Q: The target is a GRF-type zinc finger from Anthemideae: MVVCACGRTAIIRTSWSNYNPGRRFYSCPITGSDCPFIDWFDPPMCQRAVAIIPGLLRGRNNLEHQLREMEQERARIRRRMM

The starting antibody Fv, numbered sequentially along each chain, is: VH: QVQLVQSGAEVKKPGSSVKVSCKASGGSIEDLLISWVRQAPGQGLEWMGWIAQVLDKTNYAQKFQGRVIITADESSNTAYMELNSLKSEDTAVYYCAKRQGYSGRRRREPPGFAFDIWGQGTMVTVSS VL: DIVLTQTPLSLPVSLGDQASISCRSSQSLVNSGGNTFLHWYLQKPGQSPKLLIYKVSNRFSGVPDRFSGSGSGTDFTLKISRVEAEDLGVYFCSQISSSGLYTFGAGTKLELK

This is the structural model for those sequences.
């Protein structure tokens, strides 16, 4: 089993960085710990995934932002109508 | 084969800053888990900190907290160590070093997390 | 912080001698998983440090079998069975703590008498 330098059993997390999008890695189970990076769970992402996924994430984040803006605008309009 | 090549020697005045580069070849900077270690003339080794780009996280030895900034640039495959507010006691050779990873495919034995590959060192001299 | 104390600080030898270097930690280095992350490096004059031994007793790739490490808990030893000229330099022990903090011993200089 994979362990952190602290001796605790690692958990698996997913990277969303531009160079390792969707690549899983072993992490210390303690949130906010000072433990060093352990290692990658997945092999390197294929070049196609690296080229595509960051753009999809940016697109999704933009849509989520636009949705929040619209919800705030709706709430403001409702308050004025009352 | 992973190699780490550092920038050249620097002479600095007290109160100034220095930024040392560490360019990796044979592996991605995000995979190499770079630490910085310094050695004053005739003295021992002193760990300064590491960067884990995947965690978006740095960790600095308390002695350097507030003065050191460790960064990495994936596009140039280079790590950097910046030390601010230089004093004469900061005169030292500064090394970058790669941490051991889990070897092979087994992943059952911890790798030790020792520094298995070192840069050639960068002499930084702080004098008035 | 974990303090590593090396003895001796200077070790004069003749080629062919057996050499022994001690590293003592201020607290046990056995973590909750039962691992001990105690390592040994050699720094030859004018060179970067090189990893010799990791996790107490494991020789790193390319390290001759005349080097051996042993110990547990707080007391650790590096032994060289027959010193060669290429073994001269400064030996450092090192550890990584459960909080991810690295420390080094002050070094032991192995030099000719």
């Amino acid at each position: 089993m994979v362990v952190c330098a602290c001796g605790r059993t690692a958990i698996i997390r997913t990277s969303w960085s531009n160079y390792n999008p969707g690549r899983r890695f072993y992490s210390c189970p303690i949130t906010g710990s000072d433990c060093p990076f352990i290692d990658w769970f997945d092999p390197p992402m294929c070049q196609r995934a690296v080229a595509i996924i960051p753009g999809l994430l940016r697109g999704r984040n933009n849509l989520e932002h636009q949705l929040r803006e619209m919800e705030q605008e709706r709430a403001r309009i409702r308050r004025r109508m009352m | 084969q992973v190699q780490l090549v550092q920038s050249g020697a620097e002479v600095k005045k007290p109160g100034s800053s220095v930024k040392v580069s560490c360019k990796a070849s044979g592996g991605s900077i995000e995979d190499l888990l770079i630490s910085w270690v310094r050695q004053a003339p005739g003295q021992g080794l002193e760990w300064m900190g590491w960067i884990a780009q995947v965690l978006d996280k740095t960790n600095y030895a308390q002695k350097f907290q507030g003065r050191v900034i460790i960064t990495a640039d994936e596009s140039s495959n280079t790590a950097y160590m910046e030390l601010n507010s230089l004093k004469s006691e900061d005169t030292a050779v500064y090394y970058c070093a790669k941490r051991q990873g889990y070897s092979g495919r087994r992943r059952r034995e911890p790798p030790g997390f020792a520094f298995d590959i070192w840069g050639q060192g960068t002499m930084v001299t702080v004098s008035s | 912080d974990i303090v590593l104390t090396q003895t001796p600080l200077s070790l004069p030898v003749s080629l062919g001698d057996q050499a022994s270097i001690s590293c003592r930690s201020s607290q046990s280095l056995v973590n909750s998983g039962g691992n001990t992350f105690l390592h040994w490096y050699l720094q030859k004059p004018g060179q970067s440090p090189k990893l010799l031994i990791y996790k107490v007793s494991n020789r790193f790739s390319g390290v001759p079998d005349r080097f051996s490490g042993s110990g547990s808990g707080t007391d650790f030893t590096l032994k060289i069975s027959r010193v060669e000229a290429e073994d001269l330099g400064v030996y450092f022990c090192s550890q990584i703590s459960s909080s991810g903090l690295y420390t080094f011993g002050a070094g032991t200089k192995l030099e000719l008498k």

A: All structures and binding outcomes here are computed predictions, not measurements.

Q: The first step combines light-chain p.Asn35Gln and p.Ser99Arg. The starting design has no reliable placement, so its contacts are unknown. Should this variant bind worse?

A: No, it is predicted to bind better and becomes the parent sequence. Light-chain Gln35 rests against target Val3, while light-chain Arg99 grazes target Asp34. Glutamine's extra reach may help, but either substitution could be responsible.

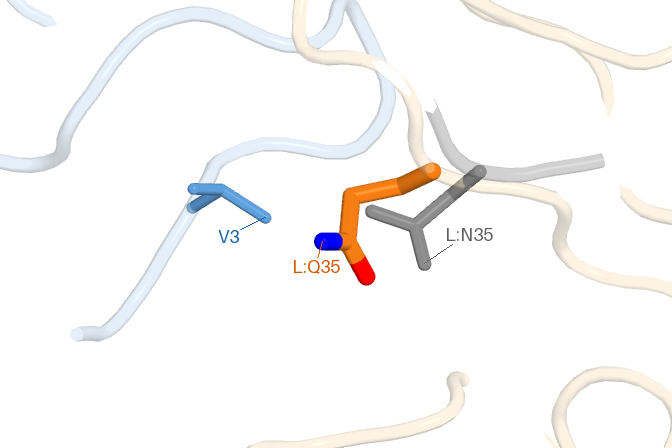
Light-chain p.Asn35Gln beside target Val3, with the old side chain gray, the new one orange and target residues blue. Throughout, dashed lines are the polar contacts of just the one model drawn; the description keeps to bonds found in a majority of the models.

Q: Heavy-chain Asp31 forms a salt bridge with target Arg23. Would you tag p.Asp31Tyr better, worse or a tie?

A: Far worse in the prediction, with no dependable pose. A bulky, neutral ring probably suits this spot less than a small acid.

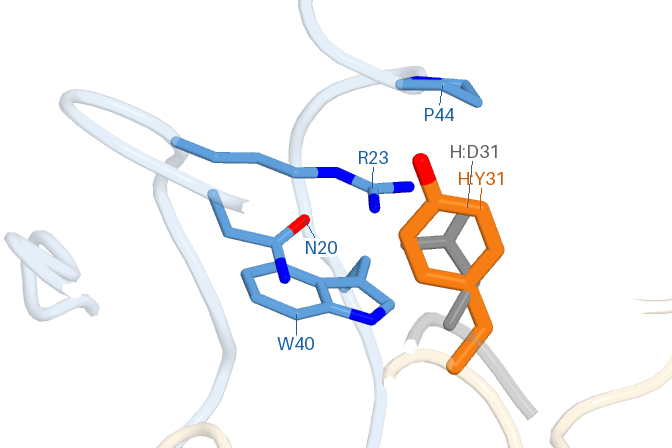
Heavy-chain p.Asp31Tyr with target Asn20, Arg23 and Trp40.

Q: Heavy-chain Arg99 hydrogen-bonds to the backbone of target Phe37 and Ile38; heavy-chain Arg108 has no consistent contact. How does p.Arg99Met with p.Arg108Gly compare?

A: It is expected to underperform the parent sequence, and its placement is uncertain. Glycine might loosen CDR-H3, but the two effects cannot be separated.

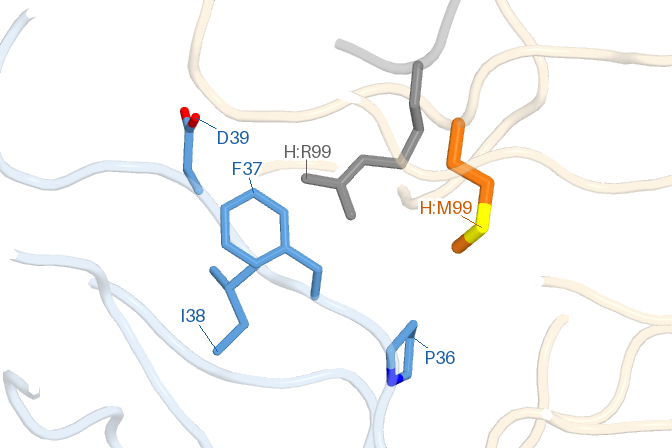
Heavy-chain p.Arg99Met with target Pro36, Phe37 and Ile38.

Q: Heavy-chain Val54, in CDR-H2, sits against target Phe37 and Trp40. Is p.Val54Leu neutral?

A: No, it is predicted to be detrimental, and no clear pose emerges. Leucine is also hydrophobic, but may be too long beside these rings.

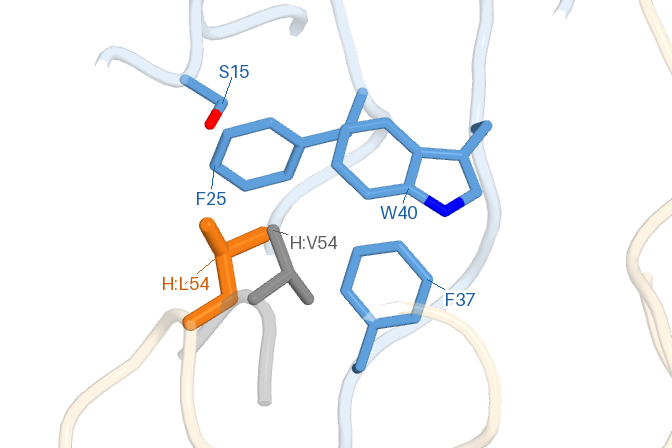
Heavy-chain p.Val54Leu with target Phe25, Phe37 and Trp40.

Q: Heavy-chain p.Asp31Phe replaces the partner of target Arg23, and light-chain p.Phe37Asn replaces a ring touching target Ala5. Verdict on the pair?

A: Strongly detrimental as modelled, with no trustworthy placement. An aromatic at heavy-chain position 31 again looks unsuitable, though losing the light-chain ring may contribute.

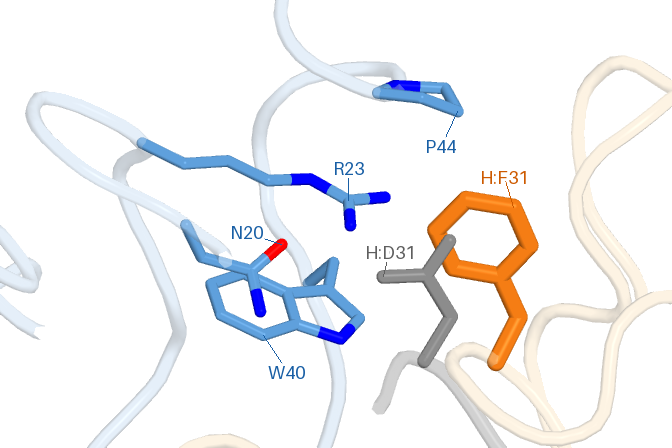
Heavy-chain p.Asp31Phe with target Asn20, Arg23 and Trp40.

Q: Heavy-chain Phe113 lies against target Ala5 and Ile38, while light-chain Gly33 skims target Gly7. Should heavy-chain p.Phe113His with light-chain p.Gly33Thr bind worse?

A: Yes, it is predicted to bind far worse, and its pose is unresolved. Histidine may be too polar for that hydrophobic patch, or threonine may crowd CDR-L1.

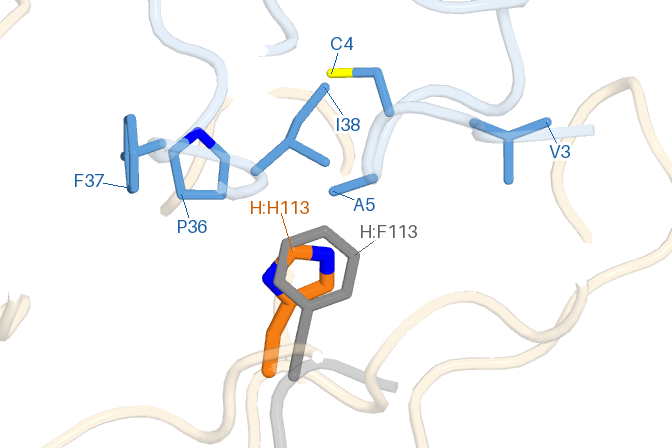
Heavy-chain p.Phe113His with target Ala5, Pro36 and Ile38.

Q: Light-chain Ile96, in CDR-L3, just brushes target Pro36. Is p.Ile96Phe better, worse or a tie?

A: Worse, by prediction, so the parent sequence still comes from the first step. No reliable contacts are available, but the ring may lack room.

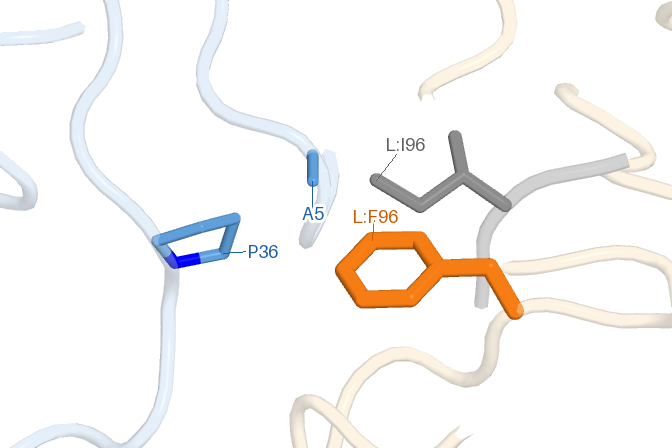
Light-chain p.Ile96Phe with target Ala5 and Pro36.

Q: In CDR-H1, heavy-chain Glu30 hydrogen-bonds to target Asn20, and heavy-chain Leu32 has no lasting contact. How do you evaluate p.Glu30Asp with p.Leu32Gly?

A: It is expected to outperform the parent sequence and replaces it. Heavy-chain Asp30 keeps that bond and adds a backbone hydrogen bond with target Trp40. Heavy-chain Gly32 grazes target Phe37, and heavy-chain Leu33 shifts from target Phe37 to Pro36. Together, the smaller residues may let the loop settle better.

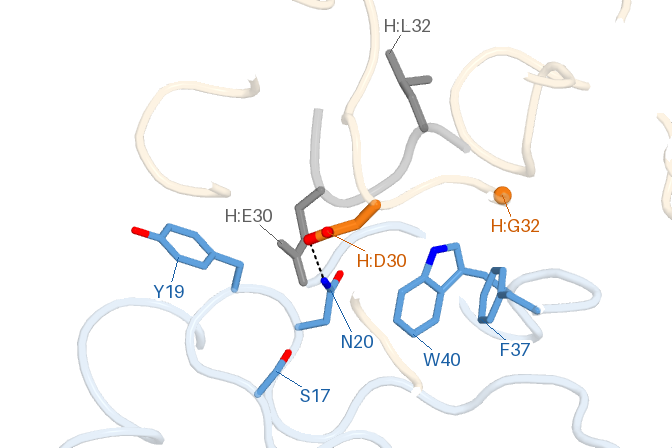
Heavy-chain p.Glu30Asp and p.Leu32Gly with target Asn20, Phe37 and Trp40.

Q: Heavy-chain Leu33 now touches target Pro36, while heavy-chain Arg108 still lacks a steady partner. Is p.Leu33Met with p.Arg108Met neutral?

A: Yes, neutral as computed, and it is not kept. Heavy-chain Met33 seems to stand in for leucine against target Pro36, and heavy-chain Met108 stays unengaged. Hydrogen bonds to target Asn20, Asp39 and Trp40 disappear without evident cost.

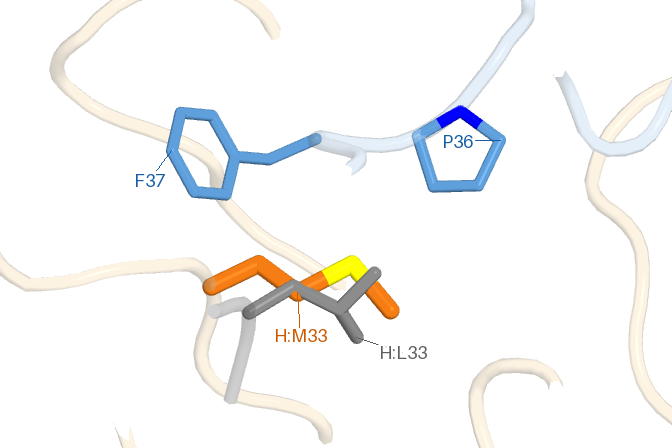
Heavy-chain p.Leu33Met with target Pro36 and Phe37.

Q: Heavy-chain Leu33 contacts target Pro36, and heavy-chain Leu55 contacts target Phe25 and Phe37. Verdict on p.Leu33Ser with p.Leu55Glu?

A: Beneficial in the prediction, and both carry forward. Heavy-chain Ser33 hydrogen-bonds to the backbone of target Phe37. Heavy-chain Glu55 stays against target Phe25 and bonds to target Ser27. Heavy-chain Lys57 and Asn59 gain hydrogen bonds along target Ser33 to Cys35, though the backbone bond with target Trp40 goes. This wider polar network plausibly explains the pair's gain.

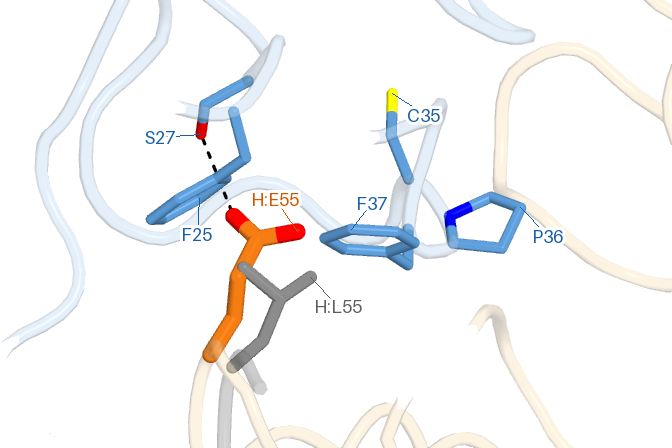
Heavy-chain p.Leu55Glu with target Phe25, Ser27 and Phe37.

Q: Heavy-chain Asp30 hydrogen-bonds to target Asn20. Should p.Asp30Gly bind worse?

A: No, predicted binding is about the same, and the parent sequence stays. Glycine merely brushes target Trp40, suggesting that the hydrogen bond is dispensable.

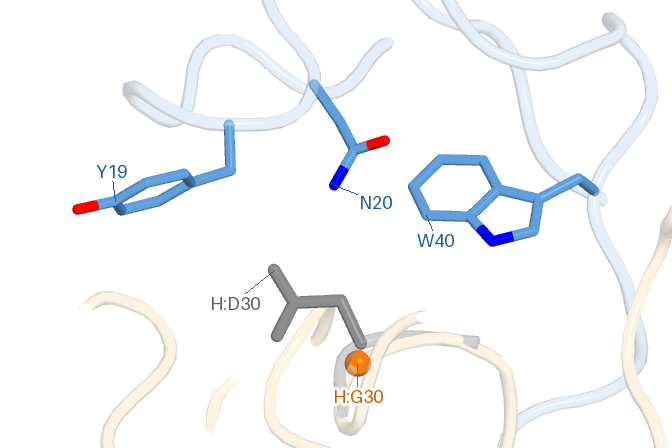
Heavy-chain p.Asp30Gly with target Tyr19, Asn20 and Trp40.

Q: Heavy-chain Glu55 reaches target Phe25 and Ser27. Better, worse or a tie for p.Glu55Asp?

A: Worse, as modelled. Aspartate only skims target Phe25, Ser27 and Phe37, although heavy-chain Asp31 gains packing against target Trp40. The charge is unchanged, so glutamate's length probably matters.

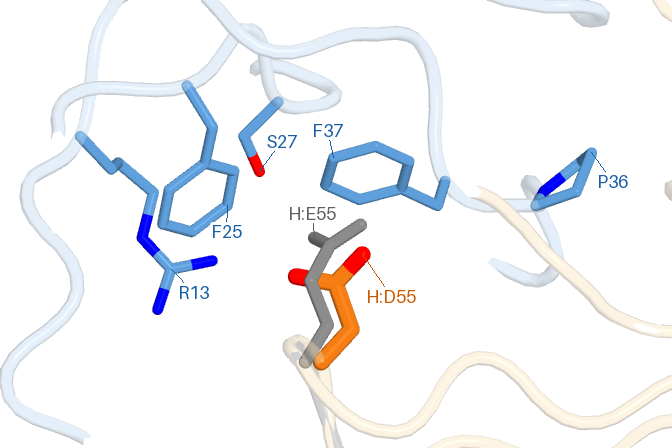
Heavy-chain p.Glu55Asp with target Phe25, Ser27 and Phe37.

Q: Heavy-chain Arg99 bonds to the backbone of target Phe37 and Ile38. How does p.Arg99Leu fare?

A: It is predicted to outperform the parent sequence and takes its place. Leucine rests on target Pro36, heavy-chain Tyr102 meets target Val2, and heavy-chain Asp30 regains its backbone bond with target Trp40. The hydrophobic fit apparently outweighs losing both arginine's bonds and the salt bridge between heavy-chain Asp31 and target Arg23.

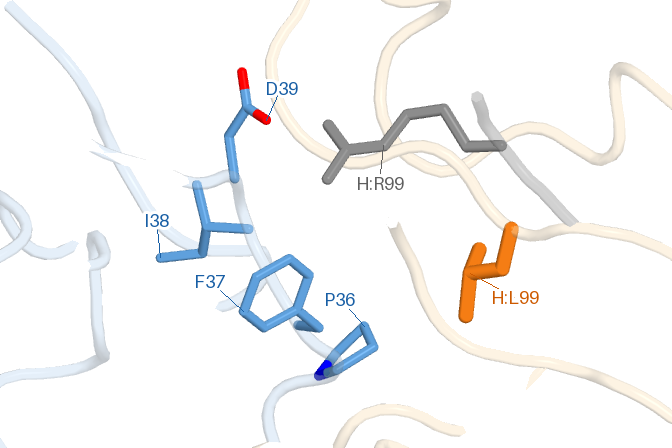
Heavy-chain p.Arg99Leu with target Pro36, Phe37 and Ile38.

Q: Heavy-chain Gly32 grazes target Phe37, and heavy-chain Val54 nestles among target Phe25, Phe37 and Trp40. Is p.Gly32Leu with p.Val54Ile neutral?

A: No, it is computed to be detrimental. Heavy-chain Ile54 adds contact with target Ser15, while heavy-chain Leu32 finds no steady partner. The salt bridge to target Arg23 returns, but CDR-H1 loses hydrogen bonds to target Phe37 and Trp40. Added bulk at either position may displace that loop.

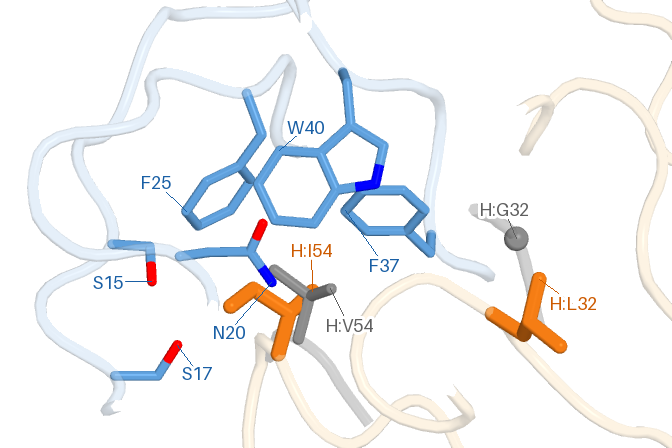
Heavy-chain p.Val54Ile and p.Gly32Leu with target Ser15, Phe25, Phe37 and Trp40.

Q: Heavy-chain Asp30 bonds with target Asn20 and Trp40; heavy-chain Gly101 lightly touches target Phe37 and Ile38. Verdict on p.Asp30Ser with p.Gly101Ser?

A: Neutral in the prediction, so neither is kept. Heavy-chain Ser30 retains only the bond to target Asn20, while heavy-chain Ser101 gains one to target Asp39. The changes may offset each other.

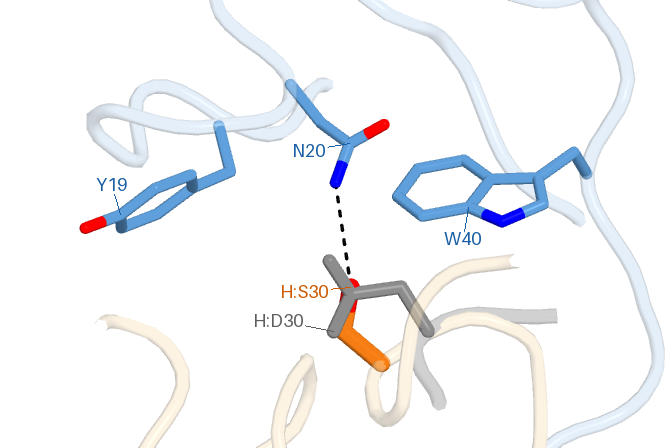
Heavy-chain p.Asp30Ser with target Tyr19, Asn20 and Trp40.

Q: Heavy-chain Glu55 engages target Phe25 and Ser27, and light-chain Phe37 covers target Ala5. Should heavy-chain p.Glu55Leu with light-chain p.Phe37Asn bind worse?

A: Yes, it is expected to bind worse. Heavy-chain Leu55 lies against target Phe25, Pro36 and Phe37 without bonding to Ser27, and light-chain Asn37 makes no stable contact. Heavy-chain Asp30 also loses its hydrogen bonds. These losses seem to outweigh new salt bridges to target Arg23 and Asp34, though neither substitution is isolated.

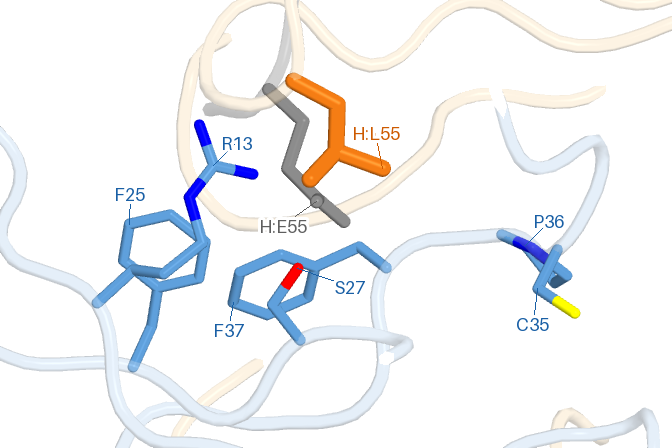
Heavy-chain p.Glu55Leu with target Phe25, Ser27, Pro36 and Phe37.

Q: Which design comes out best overall?

A: The parent sequence established by heavy-chain p.Arg99Leu, which also carries heavy-chain p.Glu30Asp, p.Leu32Gly, p.Leu33Ser and p.Leu55Glu, plus light-chain p.Asn35Gln and p.Ser99Arg. It is predicted to bind far better than the start, with moderate confidence in its interface.

Its sequence is: VH: QVQLVQSGAEVKKPGSSVKVSCKASGGSIDDGSISWVRQAPGQGLEWMGWIAQVEDKTNYAQKFQGRVIITADESSNTAYMELNSLKSEDTAVYYCAKLQGYSGRRRREPPGFAFDIWGQGTMVTVSS VL: DIVLTQTPLSLPVSLGDQASISCRSSQSLVNSGGQTFLHWYLQKPGQSPKLLIYKVSNRFSGVPDRFSGSGSGTDFTLKISRVEAEDLGVYFCSQISSRGLYTFGAGTKLELK

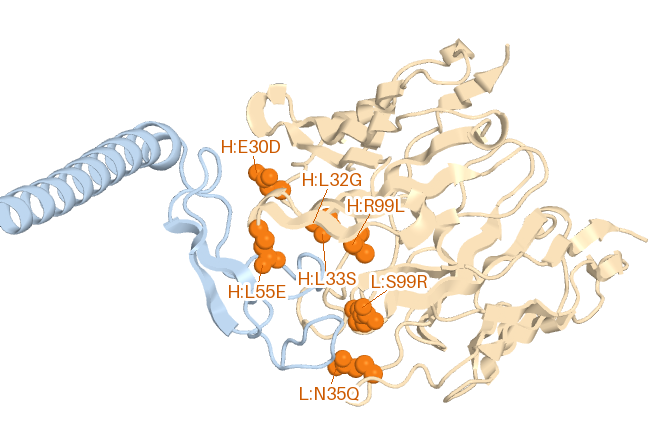
The final complex, with the target pale blue, the binder pale orange and side chains that differ from the start as orange spheres.

Q: What does this target want from a binder?

A: The predictions favor hydrophobic cover for target Pro36, supplied by heavy-chain Trp50, Leu99 and Phe113 and light-chain Ile96. Compact heavy-chain Val54 fits among the target's aromatic rings, while light-chain Gln35 and Phe37 meet target Val3 and Ala5.

Around that core, they favor small heavy-chain residues at positions 32 and 33, with serine bonding to the target backbone, and a glutamate at heavy-chain position 55 long enough to reach target Ser27. Heavy-chain position 30 is tolerant.

They argue against aromatics at heavy-chain position 31 or light-chain position 96, enlarging heavy-chain Val54 and shortening heavy-chain Glu55. Polar replacements for heavy-chain Phe113 or light-chain Phe37 also look risky, though that evidence comes only from paired substitutions.